# Nanobody variants against regulatory protein Spx

A lysine sits on a loop at one edge of this site on regulatory protein Spx from Burkholderiales. The rest is mostly helical and rich in alanine, with two adjacent aspartates. All structures and outcomes described here are model predictions, not experimental results.

Target sequence: MWLRYHASMIHVFGIPNCETVKKARAWLEAHGVAYTFHDFKKQGVPTERLDAWLAALGWEALLNRRGTTWRQLDDATRAGVTDGASARALMLAKPSVIRRPVVDWGDRITAGFDPDDWARHATRR

Starting nanobody (VHH): QLQLVESGGGLVQAGGSMRLSCAASRNIILYLMGWHRQAPGKQRELVAKIWFKAATYADSVKGRFTISRDNTKNTVYLQMNSLKVEDTAVYYCAAYSLATDRKYWGQGTQVTVSS

Modelled complex:
């Protein structure tokens, strides 16, 4: 009987032309980190993963209120994003409001690119 | 395609109340829903719109009209209280898809407020 313990694949989610996503991917590649990339625009937002991200991070941490997509929303739409359910609905409809990249490290999930934080998580010295 | 069918219109006396319903042919959770109206000889105007719990109203109906939605029934409502003759119009349900930026309209329902 073979008992194998496999390290989880790192999954990166975002929009490839986003500057923050580009920087994050370059960081991973420079540090020899293997990962998959999921393009929100081409493949949509994976619903089961979005639910896991909301549970792990909370909707406020996952929502990007500083971007153009958020600022251009109708006033009723912005005012109506007040909990996980309303944020989830918006994120499914307009994936660009999701803070990018979302990274599933296997043992935790992060949103956004923070190279100091990532160095503490991903590096083994 | 999203289809919208309004109901509940008719004749009502000034000071009375009426509730309009808008049934959608599919789930509306990802839509910004609204009511518009068009009086004879006038342009169609926004009455109310709603995303989840957040509603916005035209000044002329604030405090008298309430928009609500029931996502389990794919239905939007307009509760109209303290009706005035100037509320007489065809009322249209509207849906705006946040995903595609498309707008959909119902066929409208007549509301006539008599003095």
């Amino acid at each position: 009987m073979w008992l194998r313990y496999h390290a989880s694949m790192i999954h990166v989610f975002g929009i490839p032309n986003c500057e923050t996503v580009k920087k994050a991917r370059a960081w991973l590649e420079a540090h020899g980190v293997a990962y998959t990339f999921h393009d929100f625009k081409k493949q949509g937002v994976p619903t089961e993963r979005l639910d896991a991200w909301l549970a792990a991070l909370g909707w406020e941490a996952l929502l990007n209120r500083r971007g153009t997509t958020w600022r251009q929303l109708d006033d009723a739409t912005r005012a109506g994003v007040t909990d996980g359910a309303s944020a989830r609905a918006l994120m499914l409809a307009k994936p660009s409001v999701i803070r990018r990249p979302v990274v599933d490290w296997g043992d935790r999930i992060t949103a956004g690119f923070d190279p100091d934080d990532w160095a503490r998580h991903a590096t083994r010295r | 395609q999203l289809q919208l069918v309004e109901s509940g219109g008719g004749l009502v006396q000034a000071g009375g109340s009426m509730r309009l319903s808008c049934a959608a042919s599919r789930n509306i959770i990802l839509y910004l829903m609204g009511w518009h109206r068009q009086a004879p000889g006038k342009q169609r105007e926004l009455v109310a719109k709603i995303w989840f719990k957040a509603a916005t109203y035209a000044d002329s109906v604030k405090g008298r009209f309430t928009i609500s939605r029931d996502n389990t029934k794919n239905t939007v409502y307009l509760q109209m209280n303290s009706l005035k003759v100037e509320d007489t119009a065809v009322y249209y349900c509207a849906a705006y898809s946040l995903a595609t930026d498309r707008k959909y309209w119902g066929q409208g329902t007549q509301v006539t407020v008599s003095s």

Numbering is sequential along each chain and follows no antibody scheme. In the starting binder's CDR1, Leu30 meets target Ala89 and Leu32 meets target Asp74. In CDR2, Lys49 forms salt bridges with target Asp74 and Asp75, while Trp51, Phe52 and Ala54 rest on the helices. In CDR3, Leu98, Ala99 and Asp101 gather around target Ala93 and Lys94. Each step mutates the incumbent, the best design so far.

## Step 1: W51Q/T56V

W51Q/T56V leaves the binder's predicted hold on the target far looser than the starting design's. In CDR2, Trp51 covers target Thr77, Gly80, Ala89 and Leu90, while Thr56 only grazes target Asp75 and Ala76. The variant cannot be placed reliably. Losing the aromatic ring is a plausible cause, but this step does not separate the mutations.

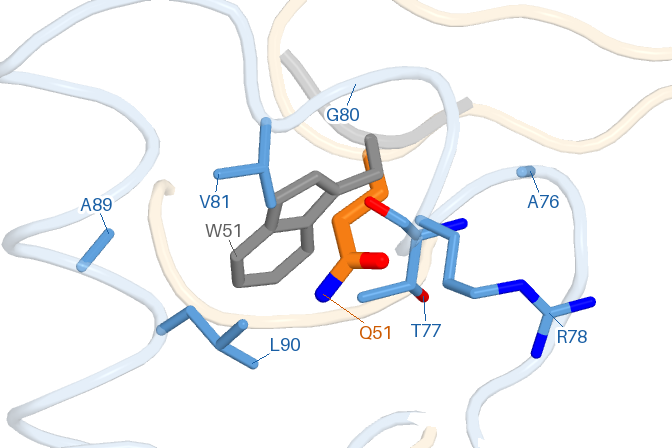
W51Q near target Thr77, Gly80, Ala89 and Leu90, with the old side chain gray, the new one orange and target residues blue. Each close-up shows one of several predicted models, with close polar atoms joined by dashes; the description keeps to bonds found in a majority of the models.

## Step 2: D101Y

Under D101Y, predicted binding is far worse. Asp101 in CDR3 forms a salt bridge with target Lys94, and with tyrosine there no dependable complex emerges. A bulky, neutral ring presumably cannot replace the charge pair.

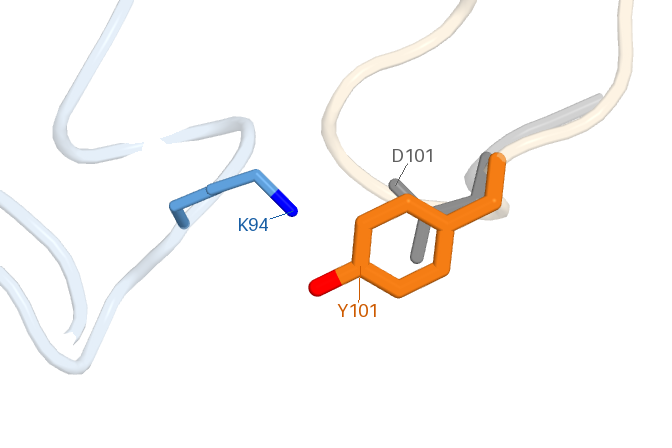
D101Y beside target Lys94.

## Step 3: T56K

Put simply, T56K is predicted to make this binder stick far more tightly. Where threonine hardly reaches target Asp75 and Ala76, the longer lysine in CDR2 lies against both. Its positive charge probably suits this acidic edge, although no salt bridge is assigned to it. The variant becomes the incumbent.

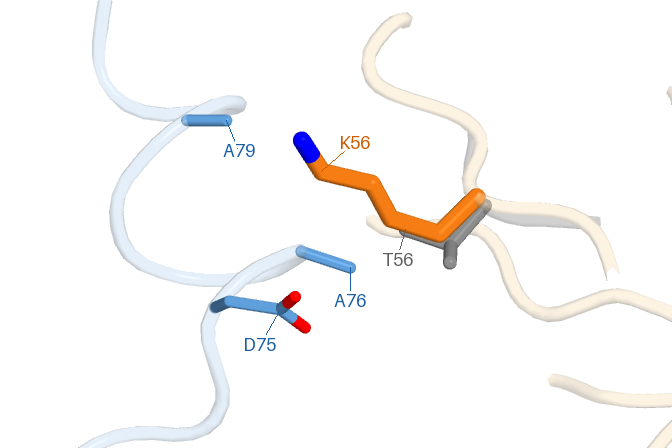
T56K with target Asp75, Ala76 and Ala79.

## Step 4: L32K/W51H

L32K/W51H leaves the modelled hold far looser than the incumbent's. Binder Leu32 normally rests on target Asp74, and binder Trp51 spans the helical face. The variant has no trustworthy placement. Both mutations make contact residues more polar, and either could be responsible.

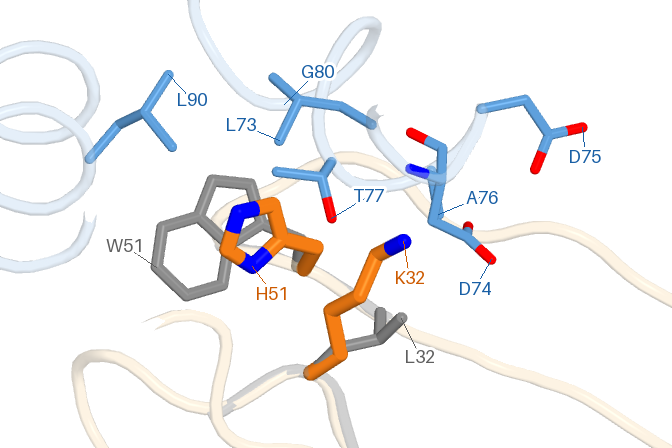
L32K/W51H near target Asp74, Thr77, Gly80 and Leu90.

## Step 5: W51F

Under W51F, computed binding is better, and the mutation is carried forward. Phenylalanine keeps the contacts with target Thr77 and Gly80 but gives up Ala89 and Leu90. Those losses do not explain the gain. Glycine leaves the helix backbone exposed, and the smaller ring may fit over it more comfortably.

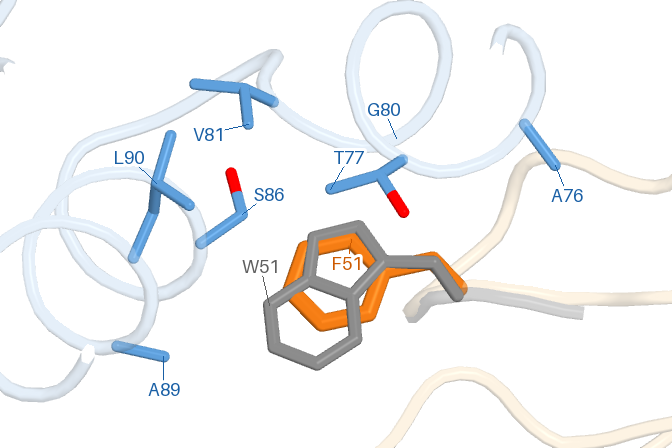
W51F with target Thr77, Gly80, Ala89 and Leu90.

## Step 6: L30F/Y96T

L30F/Y96T makes the binder stick more tightly in the prediction, and both mutations join the incumbent. In CDR1, Leu30 touches target Ala89 and Ala93 going into this step, whereas Phe30 touches Ala89 and Leu92. Position 96 in CDR3 has no consistent target contact as either residue.

Elsewhere, binder Ile29 gains target Ala89, and binder Leu98 trades target Thr77 for Leu90 and Ala93. This suggests a better fit along the nonpolar helix, though neither mutation can be credited alone.

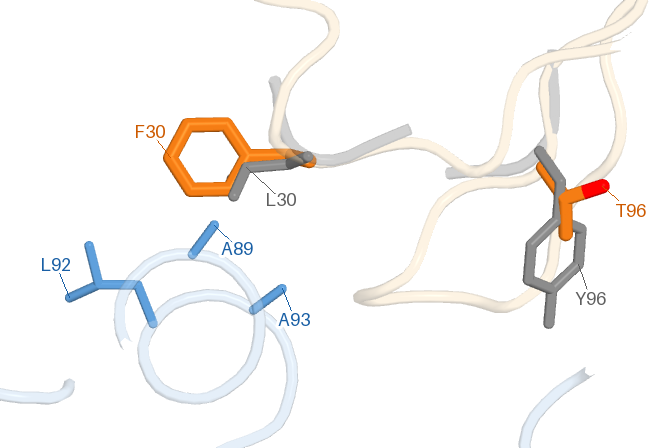
L30F/Y96T with target Ala89, Leu92 and Ala93.

## Step 7: L98K

L98K leaves the expected hold on the target far looser. Leu98 in CDR3 nestles against target Leu90 and Ala93 and makes a backbone hydrogen bond to target Lys94. The variant finds no convincing position, probably because a charge is costly to bury against that nonpolar patch.

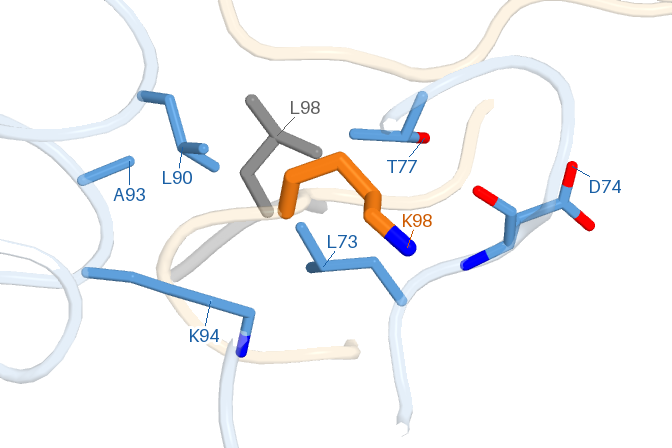
L98K near target Leu90, Ala93 and Lys94.

## Step 8: L98Y/D101K

Under L98Y/D101K, modelled binding is far worse. Tyrosine brings a larger side chain to the contact with target Leu90 and Ala93, while lysine replaces the acidic partner of target Lys94 with a like charge. Crowding and repulsion are both possible, but there is no reliable structure to check them against.

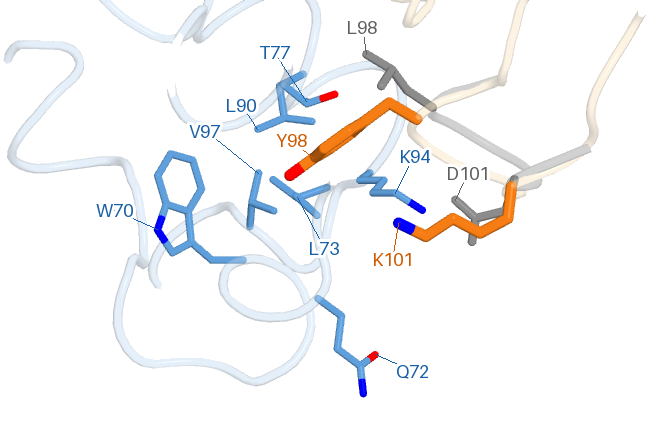
L98Y/D101K near target Thr77, Leu90 and Lys94.

## Step 9: I29G/L32V

In short, I29G/L32V is expected to make the binder stick less tightly. Both mutations trim CDR1. Gly29 only skims target Ala89, where isoleucine makes a firm contact, and Val32 exchanges leucine's packing against target Asp74 for glancing contact with Asp74, Ala76 and Thr77. Either loss of reach could account for the decline.

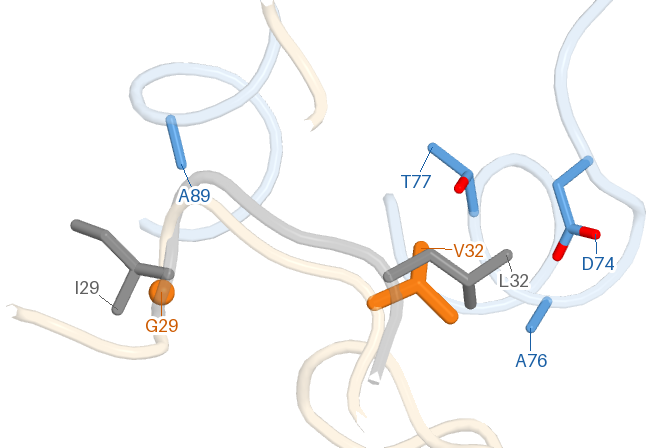
I29G/L32V with target Asp74, Ala76, Thr77 and Ala89.

## Step 10: F51T

F51T leaves the computed hold far looser than the incumbent's. Threonine still touches target Thr77 and adds a hydrogen bond to it, but loses target Gly80. Binder Phe30, Phe52 and Leu98 also lose target Leu92, Ala85 and Leu90, respectively. The ring appears to support packing across the interface in a way the new hydrogen bond cannot.

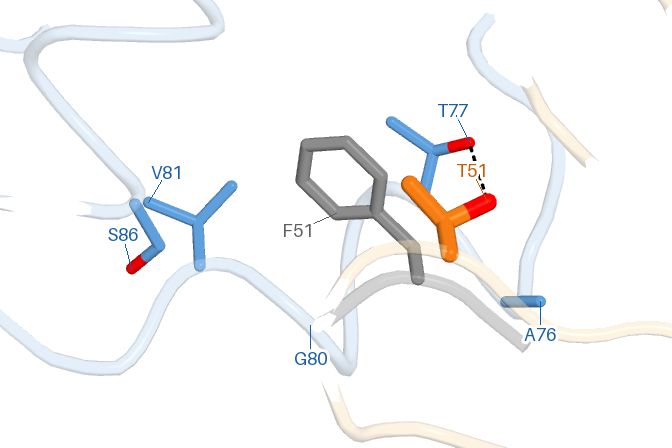
F51T with target Thr77 and Gly80.

## Step 11: L32W

Under L32W, binding is predicted to be worse. Tryptophan leaves target Asp74 for Ala76 and Thr77, hydrogen bonding to the latter. Meanwhile, binder Lys49 loses its packing against target Asp74 and its salt bridges to Asp74 and Asp75. The large ring seems to gain its contacts at the expense of more valuable ones nearby.

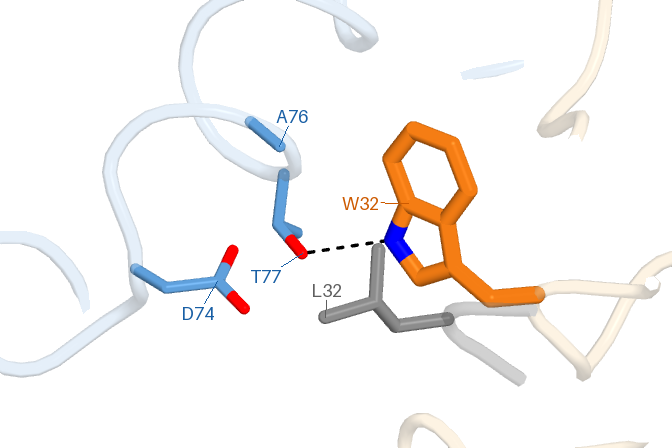
L32W with target Asp74, Ala76 and Thr77.

## Step 12: F30Y

Put simply, with F30Y the binder is expected to stick about as before. Tyrosine meets target Ala89 and Leu92 just as phenylalanine does, so the hydroxyl appears tolerated but adds nothing evident. The incumbent keeps Phe30.

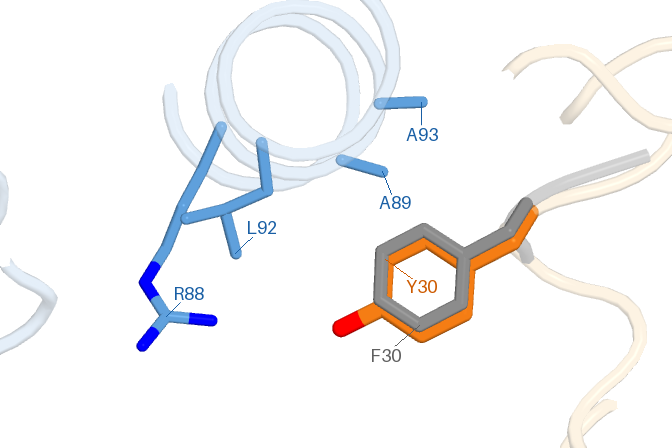
F30Y with target Ala89 and Leu92.

## Step 13: F51N/F52R

F51N/F52R leaves the predicted grip far looser. It removes neighbouring CDR2 rings: Phe51 over target Thr77 and Gly80, and Phe52 over target Ala85, Ser86 and Ala89. No credible binding geometry remains. Polar and charged groups likely match these small residues poorly, though each mutation's share is unknown.

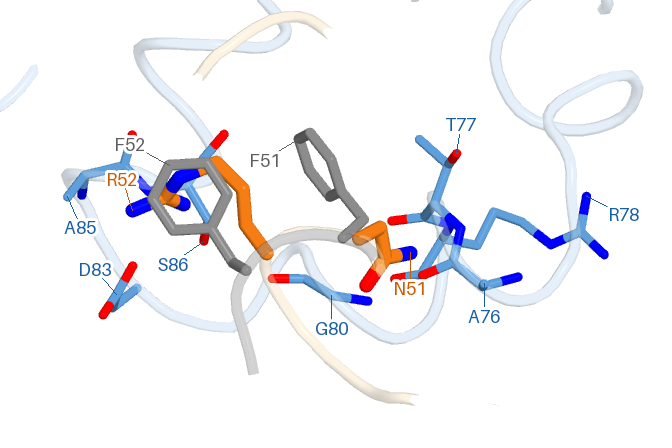
F51N/F52R near target Thr77, Gly80, Ala85 and Ser86.

## Step 14: L32V

Under L32V alone, computed binding is worse. Valine loses target Asp74 and merely brushes Thr77, and binder Lys49 also stops packing against that aspartate. This mutation could therefore explain the decline in step 9, leaving the effect of I29G unresolved. With tryptophan also unfavorable, leucine's intermediate size appears to fit best.

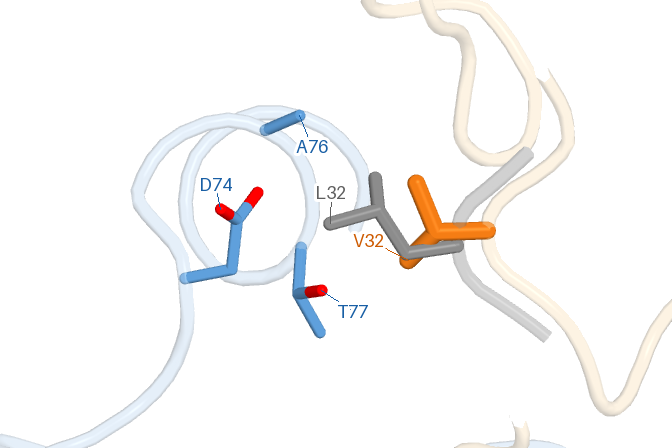
L32V with target Asp74, Ala76 and Thr77.

## Step 15: F51Q

F51Q is modelled to make the binder stick far less tightly. The ring over target Thr77 and Gly80 gives way to a flexible amide, and the binder's placement becomes uncertain. Unlike step 1, this isolates glutamine at position 51, supporting the inference that the patch prefers a flat, nonpolar partner.

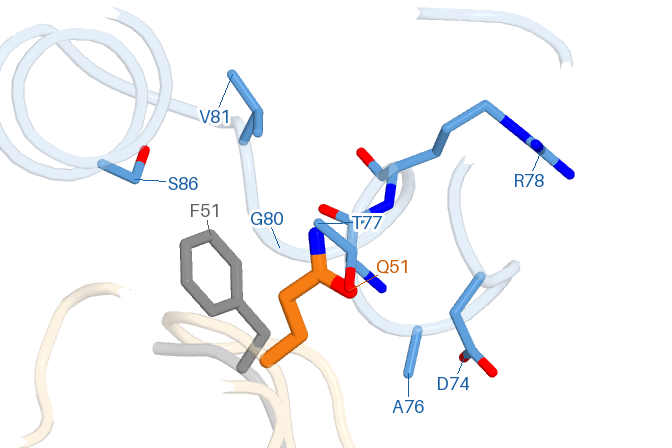
F51Q near target Thr77, Gly80 and Val81.

## Step 16: F51W/K56T

F51W/K56T leaves the modelled hold looser than the incumbent's. Both positions return to their starting residues. Trp51 reaches target Val81, Ser86 and Leu90 as well as Thr77 and Gly80, while Thr56 scarcely meets target Asp75 and Ala76. Binder Ile29, Phe30 and Leu98 lose target Ala89, Leu92 and Leu90, respectively. The direction agrees with steps 3 and 5, so both reversions may contribute.

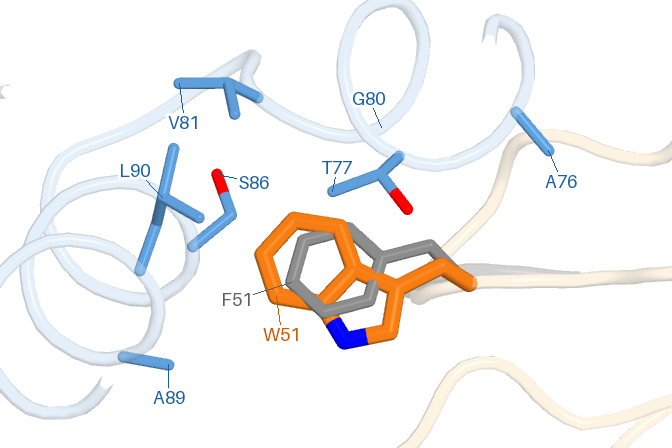
F51W with target Thr77, Gly80, Val81, Ser86 and Leu90.

## Step 17: F51L/K56G

Under F51L/K56G, expected binding is far worse. Leucine offers target Thr77 and Gly80 a nonpolar group without a flat face, and glycine removes the side chain lying against target Asp75 and Ala76. The complex cannot be modelled with confidence, and the pairing leaves open whether leucine alone would be tolerated.

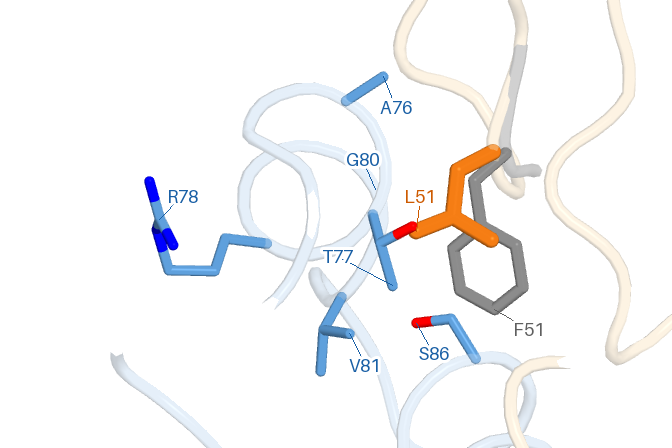
F51L near target Ala76, Thr77 and Gly80.

## The resulting design: L30F/W51F/T56K/Y96T

The best design in the series is the incumbent from step 6. Its interface is modelled with confidence, and its predicted binding is far better than the starting design's.

Final sequence: QLQLVESGGGLVQAGGSMRLSCAASRNIIFYLMGWHRQAPGKQRELVAKIFFKAAKYADSVKGRFTISRDNTKNTVYLQMNSLKVEDTAVYYCAATSLATDRKYWGQGTQVTVSS

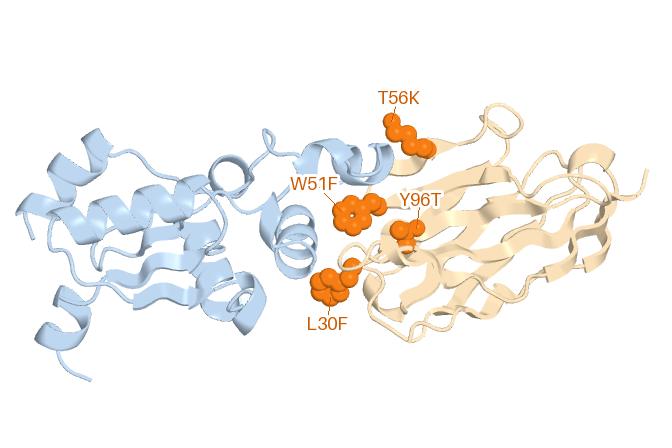
The whole final complex, with the target pale blue, the binder pale orange and the side chains of L30F/W51F/T56K/Y96T as orange spheres.

## What this target wants from a binder

On the helical face, the predictions favor aromatic and nonpolar side chains. Binder position 51 does best with phenylalanine over target Thr77 and Gly80, with tryptophan second. Phenylalanine or tyrosine serves at position 30 against target Ala89 and Leu92, and leucine at 98 against target Leu90 and Ala93. Binder Ile29 and Phe52 extend this surface, though neither is tested alone.

At the edges, the predictions favor complementary charge: binder Lys49 and Lys56 by the target's Asp74 and Asp75, and binder Asp101 opposite target Lys94. Leucine at binder position 32 appears to accommodate the contacts of Lys49.

The changes to avoid are polar replacements for the ring at binder position 51, lysine at 98, loss of the acid at 101, and valine or tryptophan at 32. A new hydrogen bond to target Thr77 is not expected to pay for lost packing or salt bridges elsewhere.